Scientist: The surface this antibody Fv covers is a patch of strands and neighbouring loops on a DUF1653 domain-containing protein from Veillonellaceae.

The target is: MKLQKNIRGENMEREMPKAGEVWRHFKGNCYLIIAAARHTETGEMYVVYKALYGTYEDYLRPLDMFMSEVDRVKYPDVKQKYRFEKTEKEE

The starting Fv is: VH: QVQLVQSGAEVKKPGASVKVSCKASGYTFTDAAIHWVRQAPGQGLEWMGYIDTDSGDTKYAQNFQDRVTMTRDTSISTAYMELSRLRSDDTAVYYCARSPNKMSSGGLFIYWGQGTTVTVSS VL: DIVMSQSPSSLSASVGDRVTITCKSSQSDDRAFLLKGVIAWYQQKPGKSPKLLIYWGSNRASGVPDRFSGSGSGTDFTLTISSLQPEDFATYYCQQSLSNHTFGQGTKLEIK

A model of the two together, with the target as the first chain:
Amino acid sequence: MKLQKNIRGENMEREMPKAGEVWRHFKGNCYLIIAAARHTETGEMYVVYKALYGTYEDYLRPLDMFMSEVDRVKYPDVKQKYRFEKTEKEE
Amino acid sequence: QVQLVQSGAEVKKPGASVKVSCKASGYTFTDAAIHWVRQAPGQGLEWMGYIDTDSGDTKYAQNFQDRVTMTRDTSISTAYMELSRLRSDDTAVYYCARSPNKMSSGGLFIYWGQGTTVTVSS
Amino acid sequence: DIVMSQSPSSLSASVGDRVTITCKSSQSDDRAFLLKGVIAWYQQKPGKSPKLLIYWGSNRASGVPDRFSGSGSGTDFTLTISSLQPEDFATYYCQQSLSNHTFGQGTKLEIK
Repeated sequence: MKLQKNIRGENMEREMPKAGEVWRHFKGNCYLIIAAARHTETGEMYVVYKALYGTYEDYLRPLDMFMSEVDRVKYPDVKQKYRFEKTEKEE
Repeated sequence: QVQLVQSGAEVKKPGASVKVSCKASGYTFTDAAIHWVRQAPGQGLEWMGYIDTDSGDTKYAQNFQDRVTMTRDTSISTAYMELSRLRSDDTAVYYCARSPNKMSSGGLFIYWGQGTTVTVSS
Repeated sequence: DIVMSQSPSSLSASVGDRVTITCKSSQSDDRAFLLKGVIAWYQQKPGKSPKLLIYWGSNRASGVPDRFSGSGSGTDFTLTISSLQPEDFATYYCQQSLSNHTFGQGTKLEIK
């Protein structure tokens, strides 16, 4: 099931991150999607992802924040619409 | 130009310690972690651990957990790996390696030091 | 730790040959599909530091000739050299970065 069906049945522009996909943060960093999971106490969905740079450690973030748009007031010159977007090979 | 320059070859006796340095240049030192990888003569590559040069946080491979210490000095853009209680099978070339920085789309270990030969013999 | 098993351990080939080196992961459960995003291949010539060839399973690193390609999924990954050149004499290593970092034992490629 996709995020849009879990949120009042509304359609979303974007499908949920799938484990095994590589996604790019608008600052250039890339991440491997490990899982999406529900927090047992709050019911909130989280995405777990691995940095593909630096230490290569795992992190997590609320799914809604992960899927959100770039703050255009704070970052007016960023070309990427969403904070994280699924990557393609750039070369 | 990114460059990692390591300290010179070392000869040690069993039971001693060795500290290898890795001086970085050509980039902002705190933007990328430094990893350490060793290679015994005629053998493959073995990852030893990393230091996050910004925070100083480390992670060590389990086989080295109780003998290795990784540090850095950000004022001179230098990382260090110290291996204690040396034994003959610690004879190897020790490399430092850098991950891509956060603005690049690269693999894990793009930049490598030239290697430091450590020989442990009685 | 995840073990990466390379085959063959060594091989000899002629200039112009197509060469295939394989790497198999001990990670065989339902998380194995994650490996491709964290697979890299390295080339190492005698007396030199390793050189990154392939990252994320199939992406060539900058400056790497297009005769080098990476492929595979699940637990099985392949490095292919489509037309072997004299400078390709080296040892090749695969690497996983899903759990820490482990390298295959290496494949020594000798040019006939």

Colleague: Every structure and binding outcome here is computed, and none is measured experimentally. Numbering is sequential along each chain. HC and LC mark the antibody's heavy and light chains, unprefixed residues are the target's, and the parent sequence is the best design so far.

Scientist: What happens with HC K102→Q, HC L108→I and LC G37→T?

Colleague: Predicted affinity decreases sharply. In the parent sequence, HC K102 contacts N29 and Y53, HC L108 rests on Y56, and LC G37 grazes L32 and L52. The variant cannot be placed reliably, and no single edit can be blamed.

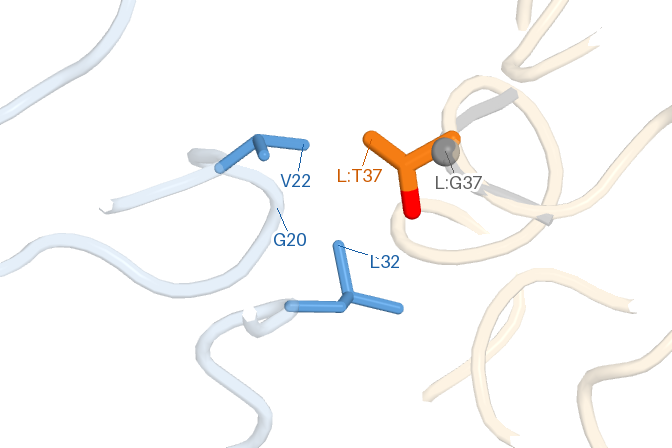
LC G37→T overlaid on the parent pose near G20, V22 and L32, with the old residue gray, the new orange and the target blue. These views use one predicted model apiece and draw its polar contacts as dashes; only those that persist from model to model count as bonds in the text.

Scientist: And HC Y50→D with LC S97→G and LC L98→T?

Colleague: That variant underperforms badly in silico. HC Y50 lies against T55 and hydrogen-bonds to E57, while both LC residues bond to K50 through their backbones. No dependable pose emerges, but replacing a ring with an acid beside E57 may cost packing and add repulsion.

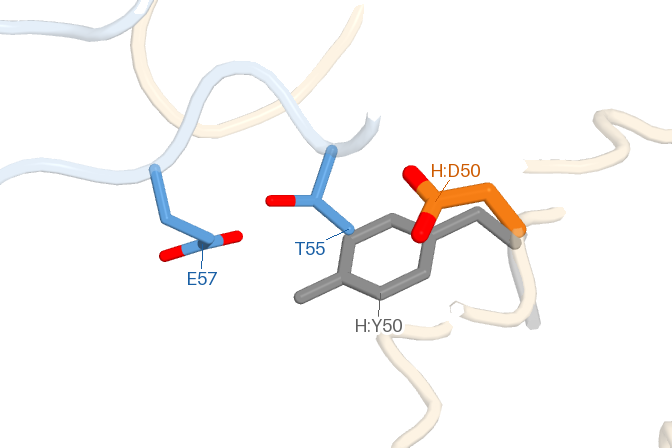
HC Y50→D on the parent pose, beside T55 and E57.

Scientist: What about HC M103→E with LC L34→N?

Colleague: Predicted binding is greatly reduced. HC M103 originally leans on K27, and LC L34 on A19 and I34. The new contacts are uncertain, though a polar amide plausibly suits that nonpolar pair poorly.

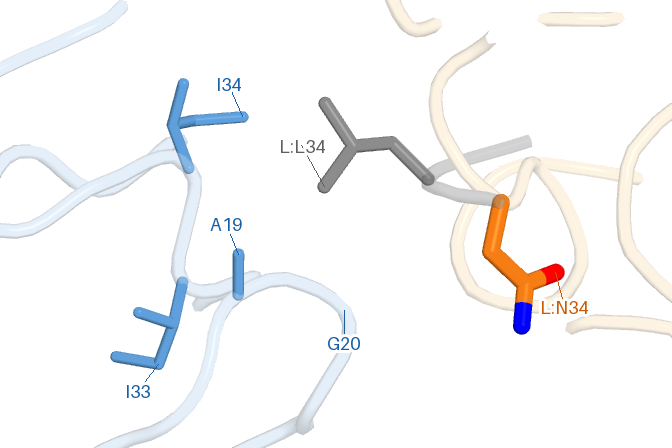
LC L34→N on the parent pose, near A19 and I34.

Scientist: How does HC M103→G fare alone?

Colleague: It is expected to reduce affinity. Glycine removes the side chain that meets K27 and may loosen CDR-H3, although there is no trustworthy pose to confirm this.

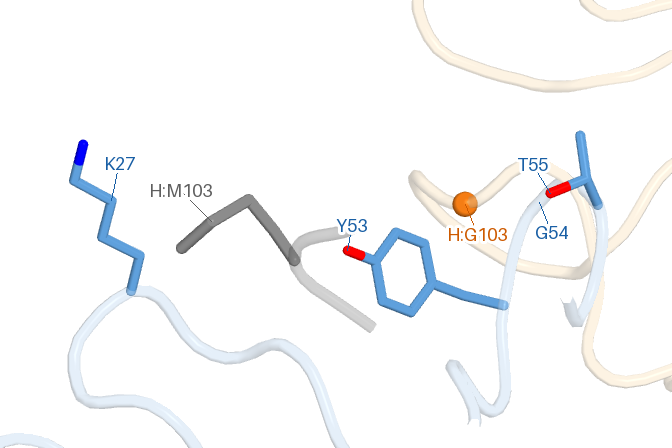
HC M103→G on the parent pose, with K27 and Y53.

Scientist: What of HC N101→I, HC K102→Q and LC N59→E?

Colleague: Predicted affinity decreases steeply. Beforehand, HC N101 only brushes Y53, HC K102 engages Y53 and N29, and LC N59 has no lasting contact. The variant's placement is unresolved, leaving the cause open.

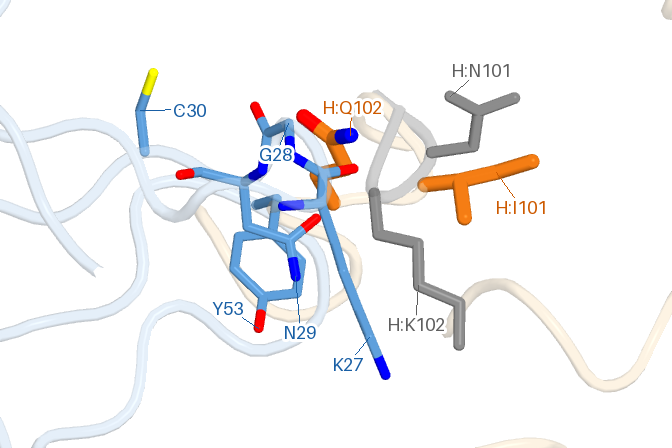
HC N101→I and HC K102→Q on the parent pose, near N29 and Y53.

Scientist: And HC K102→Q by itself?

Colleague: That alone greatly reduces predicted binding, with no reliable pose. Glutamine could in principle keep the backbone hydrogen bond to N29, so lysine's charge or its fit against Y53 probably matters.

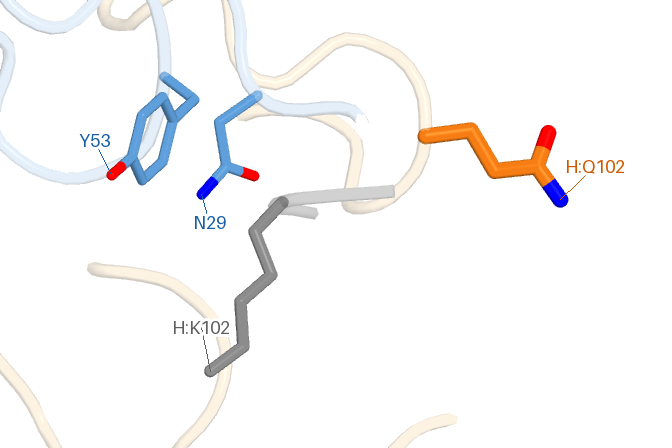
HC K102→Q on the parent pose, with N29 and Y53.

Scientist: What does HC G107→T do?

Colleague: It underperforms by a wide margin in silico. The glycine skims Y56, and the threonine's position is uncertain. A branched side chain may crowd that spot or disfavor the loop's backbone shape.

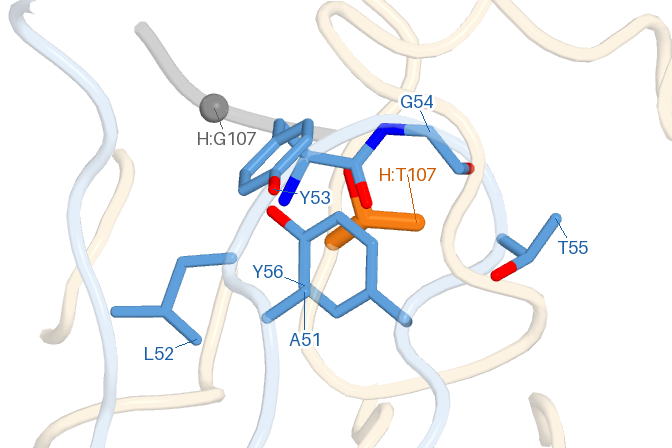
HC G107→T on the parent pose, beside the stretch from A51 to Y56.

Scientist: How about HC M103→N?

Colleague: Predicted binding is improved, and this becomes the parent sequence. Methionine's packing against K27 gives way to glancing contacts with K27, G28 and N29. A small amide may suit this polar spot, but such light contacts explain little.

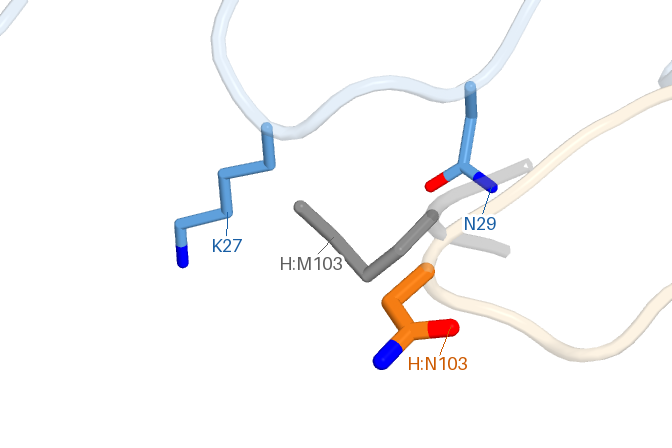
HC M103→N beside K27 and N29.

Scientist: What follows from HC H35→Q with LC G37→W?

Colleague: Predicted affinity increases, so both edits carry forward. LC W37 settles against V22 and L52, plausibly covering hydrophobic surface that glycine leaves open. HC Q35 gives up histidine's hydrogen bond to the G54 backbone and just grazes T55. Elsewhere, HC L108 replaces HC A33 and HC D52 against T55, and LC W56 bonds to Y56. Neither edit can take sole credit.

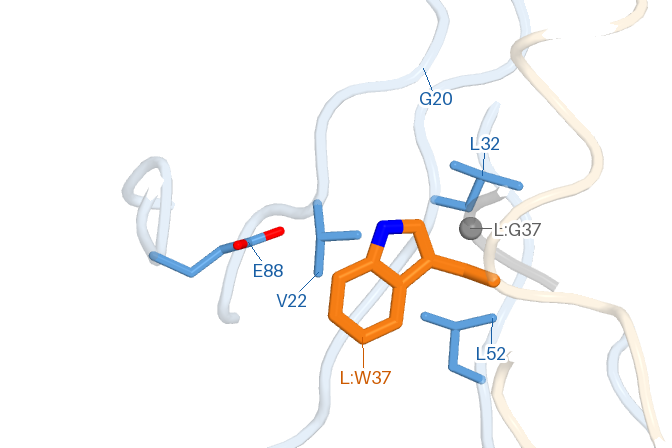
LC G37→W near V22, L32 and L52.

Scientist: And HC N103→E, LC K36→S and LC W37→L?

Colleague: Together they are expected to reduce affinity severely. In the parent sequence, HC N103 brushes N29, LC K36 lies against E91, and LC W37 covers V22 and L52. Shorter LC side chains may lose that reach, but no firm pose shows it.

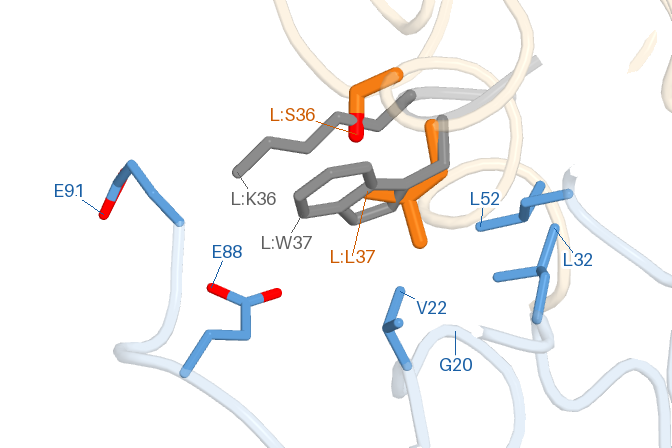
LC W37→L and LC K36→S on the parent pose, with V22, L52 and E91.

Scientist: What about HC P100→H with LC L98→S?

Colleague: Predicted binding is much reduced, and the new geometry is unclear. HC P100 sits against G54, and LC L98 bonds to K50 through its backbone. Losing proline's rigidity, or adding bulk by G54, could disturb the fit.

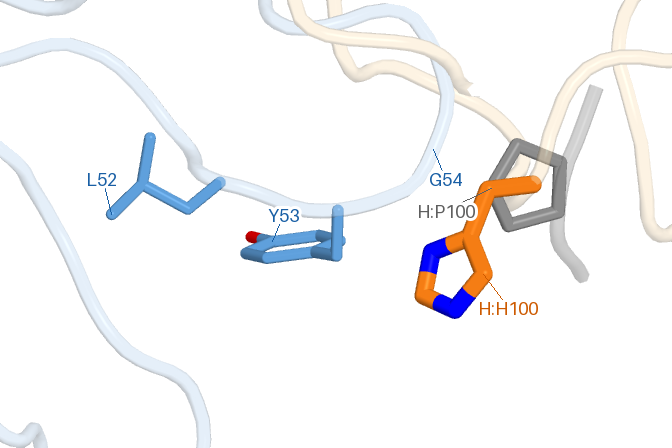
HC P100→H on the parent pose, near L52, Y53 and G54.

Scientist: How do HC Q35→H and LC L98→F fare?

Colleague: Predicted binding is essentially unchanged, so the parent sequence stays. Histidine regains its bond to G54, and phenylalanine adds packing against K50 while keeping the backbone bond. The loss of HC G106's bond to Y56 and HC L108's contact with T55 may offset the gains.

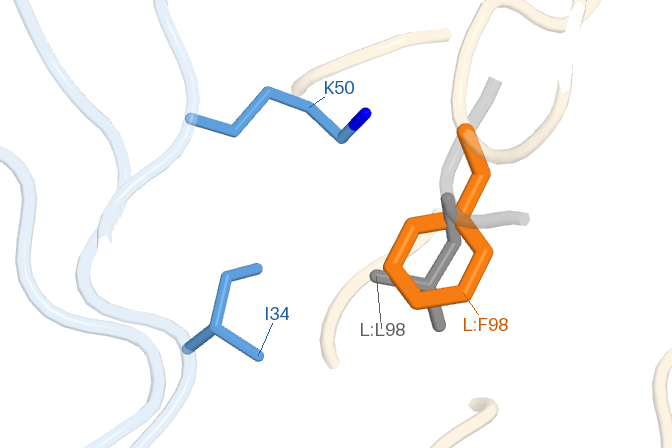
LC L98→F beside I34 and K50.

Scientist: And LC F33→P with LC L98→F?

Colleague: This variant underperforms heavily in silico and has no settled pose. LC F33 normally covers A19 and G20. Since the previous variant tolerates LC L98→F, proline is the likelier cause, removing an aromatic ring and constraining CDR-L1.

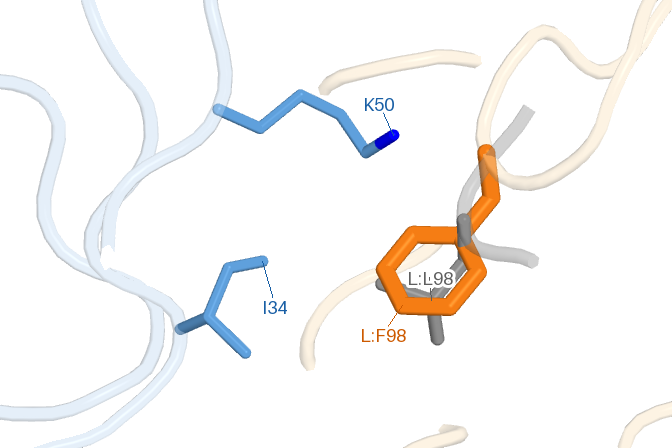
LC L98→F with I34 and K50.

Scientist: What happens with HC D52→K, HC S99→I and LC L98→F?

Colleague: They are expected to enhance affinity, and all three join the parent sequence. HC D52 has no stable contact, whereas lysine forms a salt bridge with E57. HC I99 meets G54 as serine does, and LC F98 lies along K50. LC H101 gains a bond to the T55 backbone, while LC S97 loses its bond to K50. Charge pairing is a plausible contributor, though it isn't isolated.

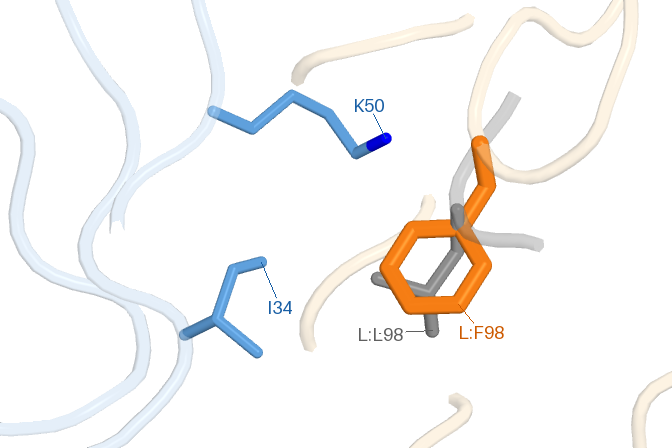
LC L98→F near I34 and K50.

Scientist: What of HC Q35→H, HC D57→N and LC N59→R?

Colleague: Predicted affinity decreases. Histidine bonds to G54 again, HC position 57 stays without steady contact, and LC R59 loses asparagine's faint touch on K89. Hydrogen bonds from LC W56 to L52 and LC H101 to T55 disappear, perhaps outweighing the gain.

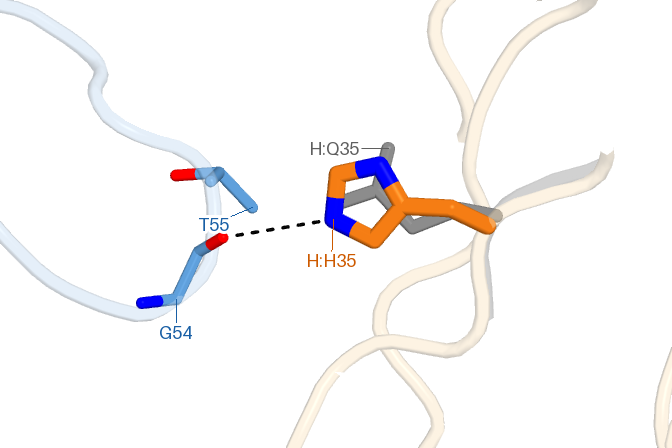
HC Q35→H beside G54 and T55.

Scientist: And HC Q35→H with LC S99→R?

Colleague: The pair underperforms in silico. Neither residue at LC position 99 holds onto the target. Histidine's bond to G54 returns and CDR-H3 gains packing against Y53 and Y56, but LC H101 again loses its bond to T55. The contacts don't fully explain the decline.

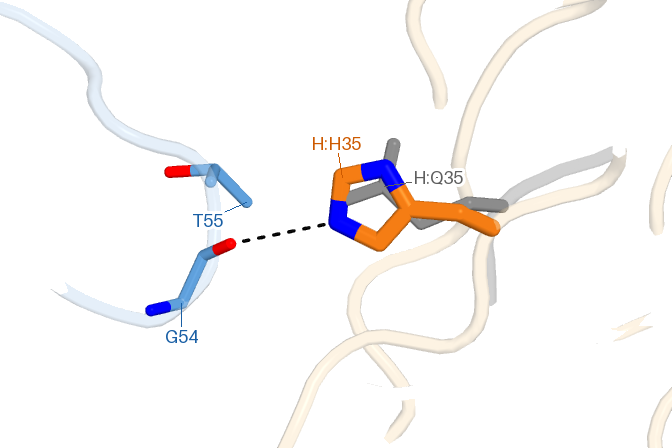
HC Q35→H with G54 and T55.

Scientist: Which design comes out best overall?

Colleague: The one carrying HC H35→Q, HC D52→K, HC S99→I, HC M103→N, LC G37→W and LC L98→F. It far outperforms the start in silico, with moderate confidence in its modelled interface.

Its sequence is: VH: QVQLVQSGAEVKKPGASVKVSCKASGYTFTDAAIQWVRQAPGQGLEWMGYIKTDSGDTKYAQNFQDRVTMTRDTSISTAYMELSRLRSDDTAVYYCARIPNKNSSGGLFIYWGQGTTVTVSS VL: DIVMSQSPSSLSASVGDRVTITCKSSQSDDRAFLLKWVIAWYQQKPGKSPKLLIYWGSNRASGVPDRFSGSGSGTDFTLTISSLQPEDFATYYCQQSFSNHTFGQGTKLEIK

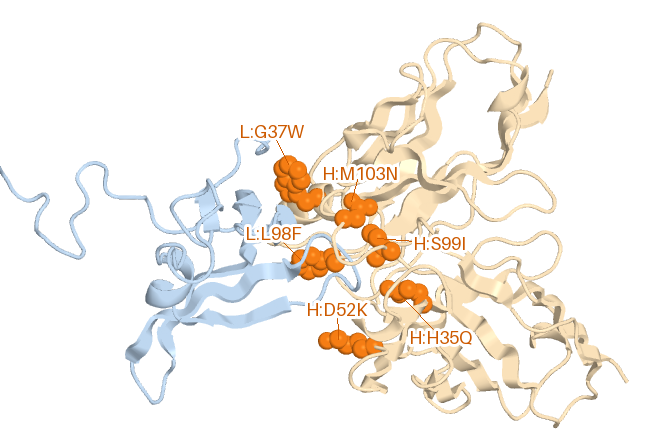
The final complex, with the target pale blue, the Fv pale orange and the changed side chains as orange spheres.

Scientist: So what does this target want from a binder?

Colleague: The predictions favor large hydrophobic side chains over its nonpolar patch: LC F33 and LC L34 around A19, LC W37 across V22, L32 and L52, and LC W56 on C30 and L52. They also favor close packing around G54, T55 and Y56, supplied by HC Y50, HC I99, HC L108 and LC H101. Among the charged residues, E57 takes a lysine at HC 52, E91 a lysine at LC 36, and K50 an aromatic ring at LC 98, though these preferences rest on combined edits.

Single edits support lysine at HC 102, asparagine at HC 103 and glycine at HC 107, even though none is a main contact in the final model. The predictions argue against shrinking the CDR-L1 hydrophobic residues, placing an acid beside E57, or judging an edit by one added hydrogen bond, since no variant restoring HC H35 improves predicted binding.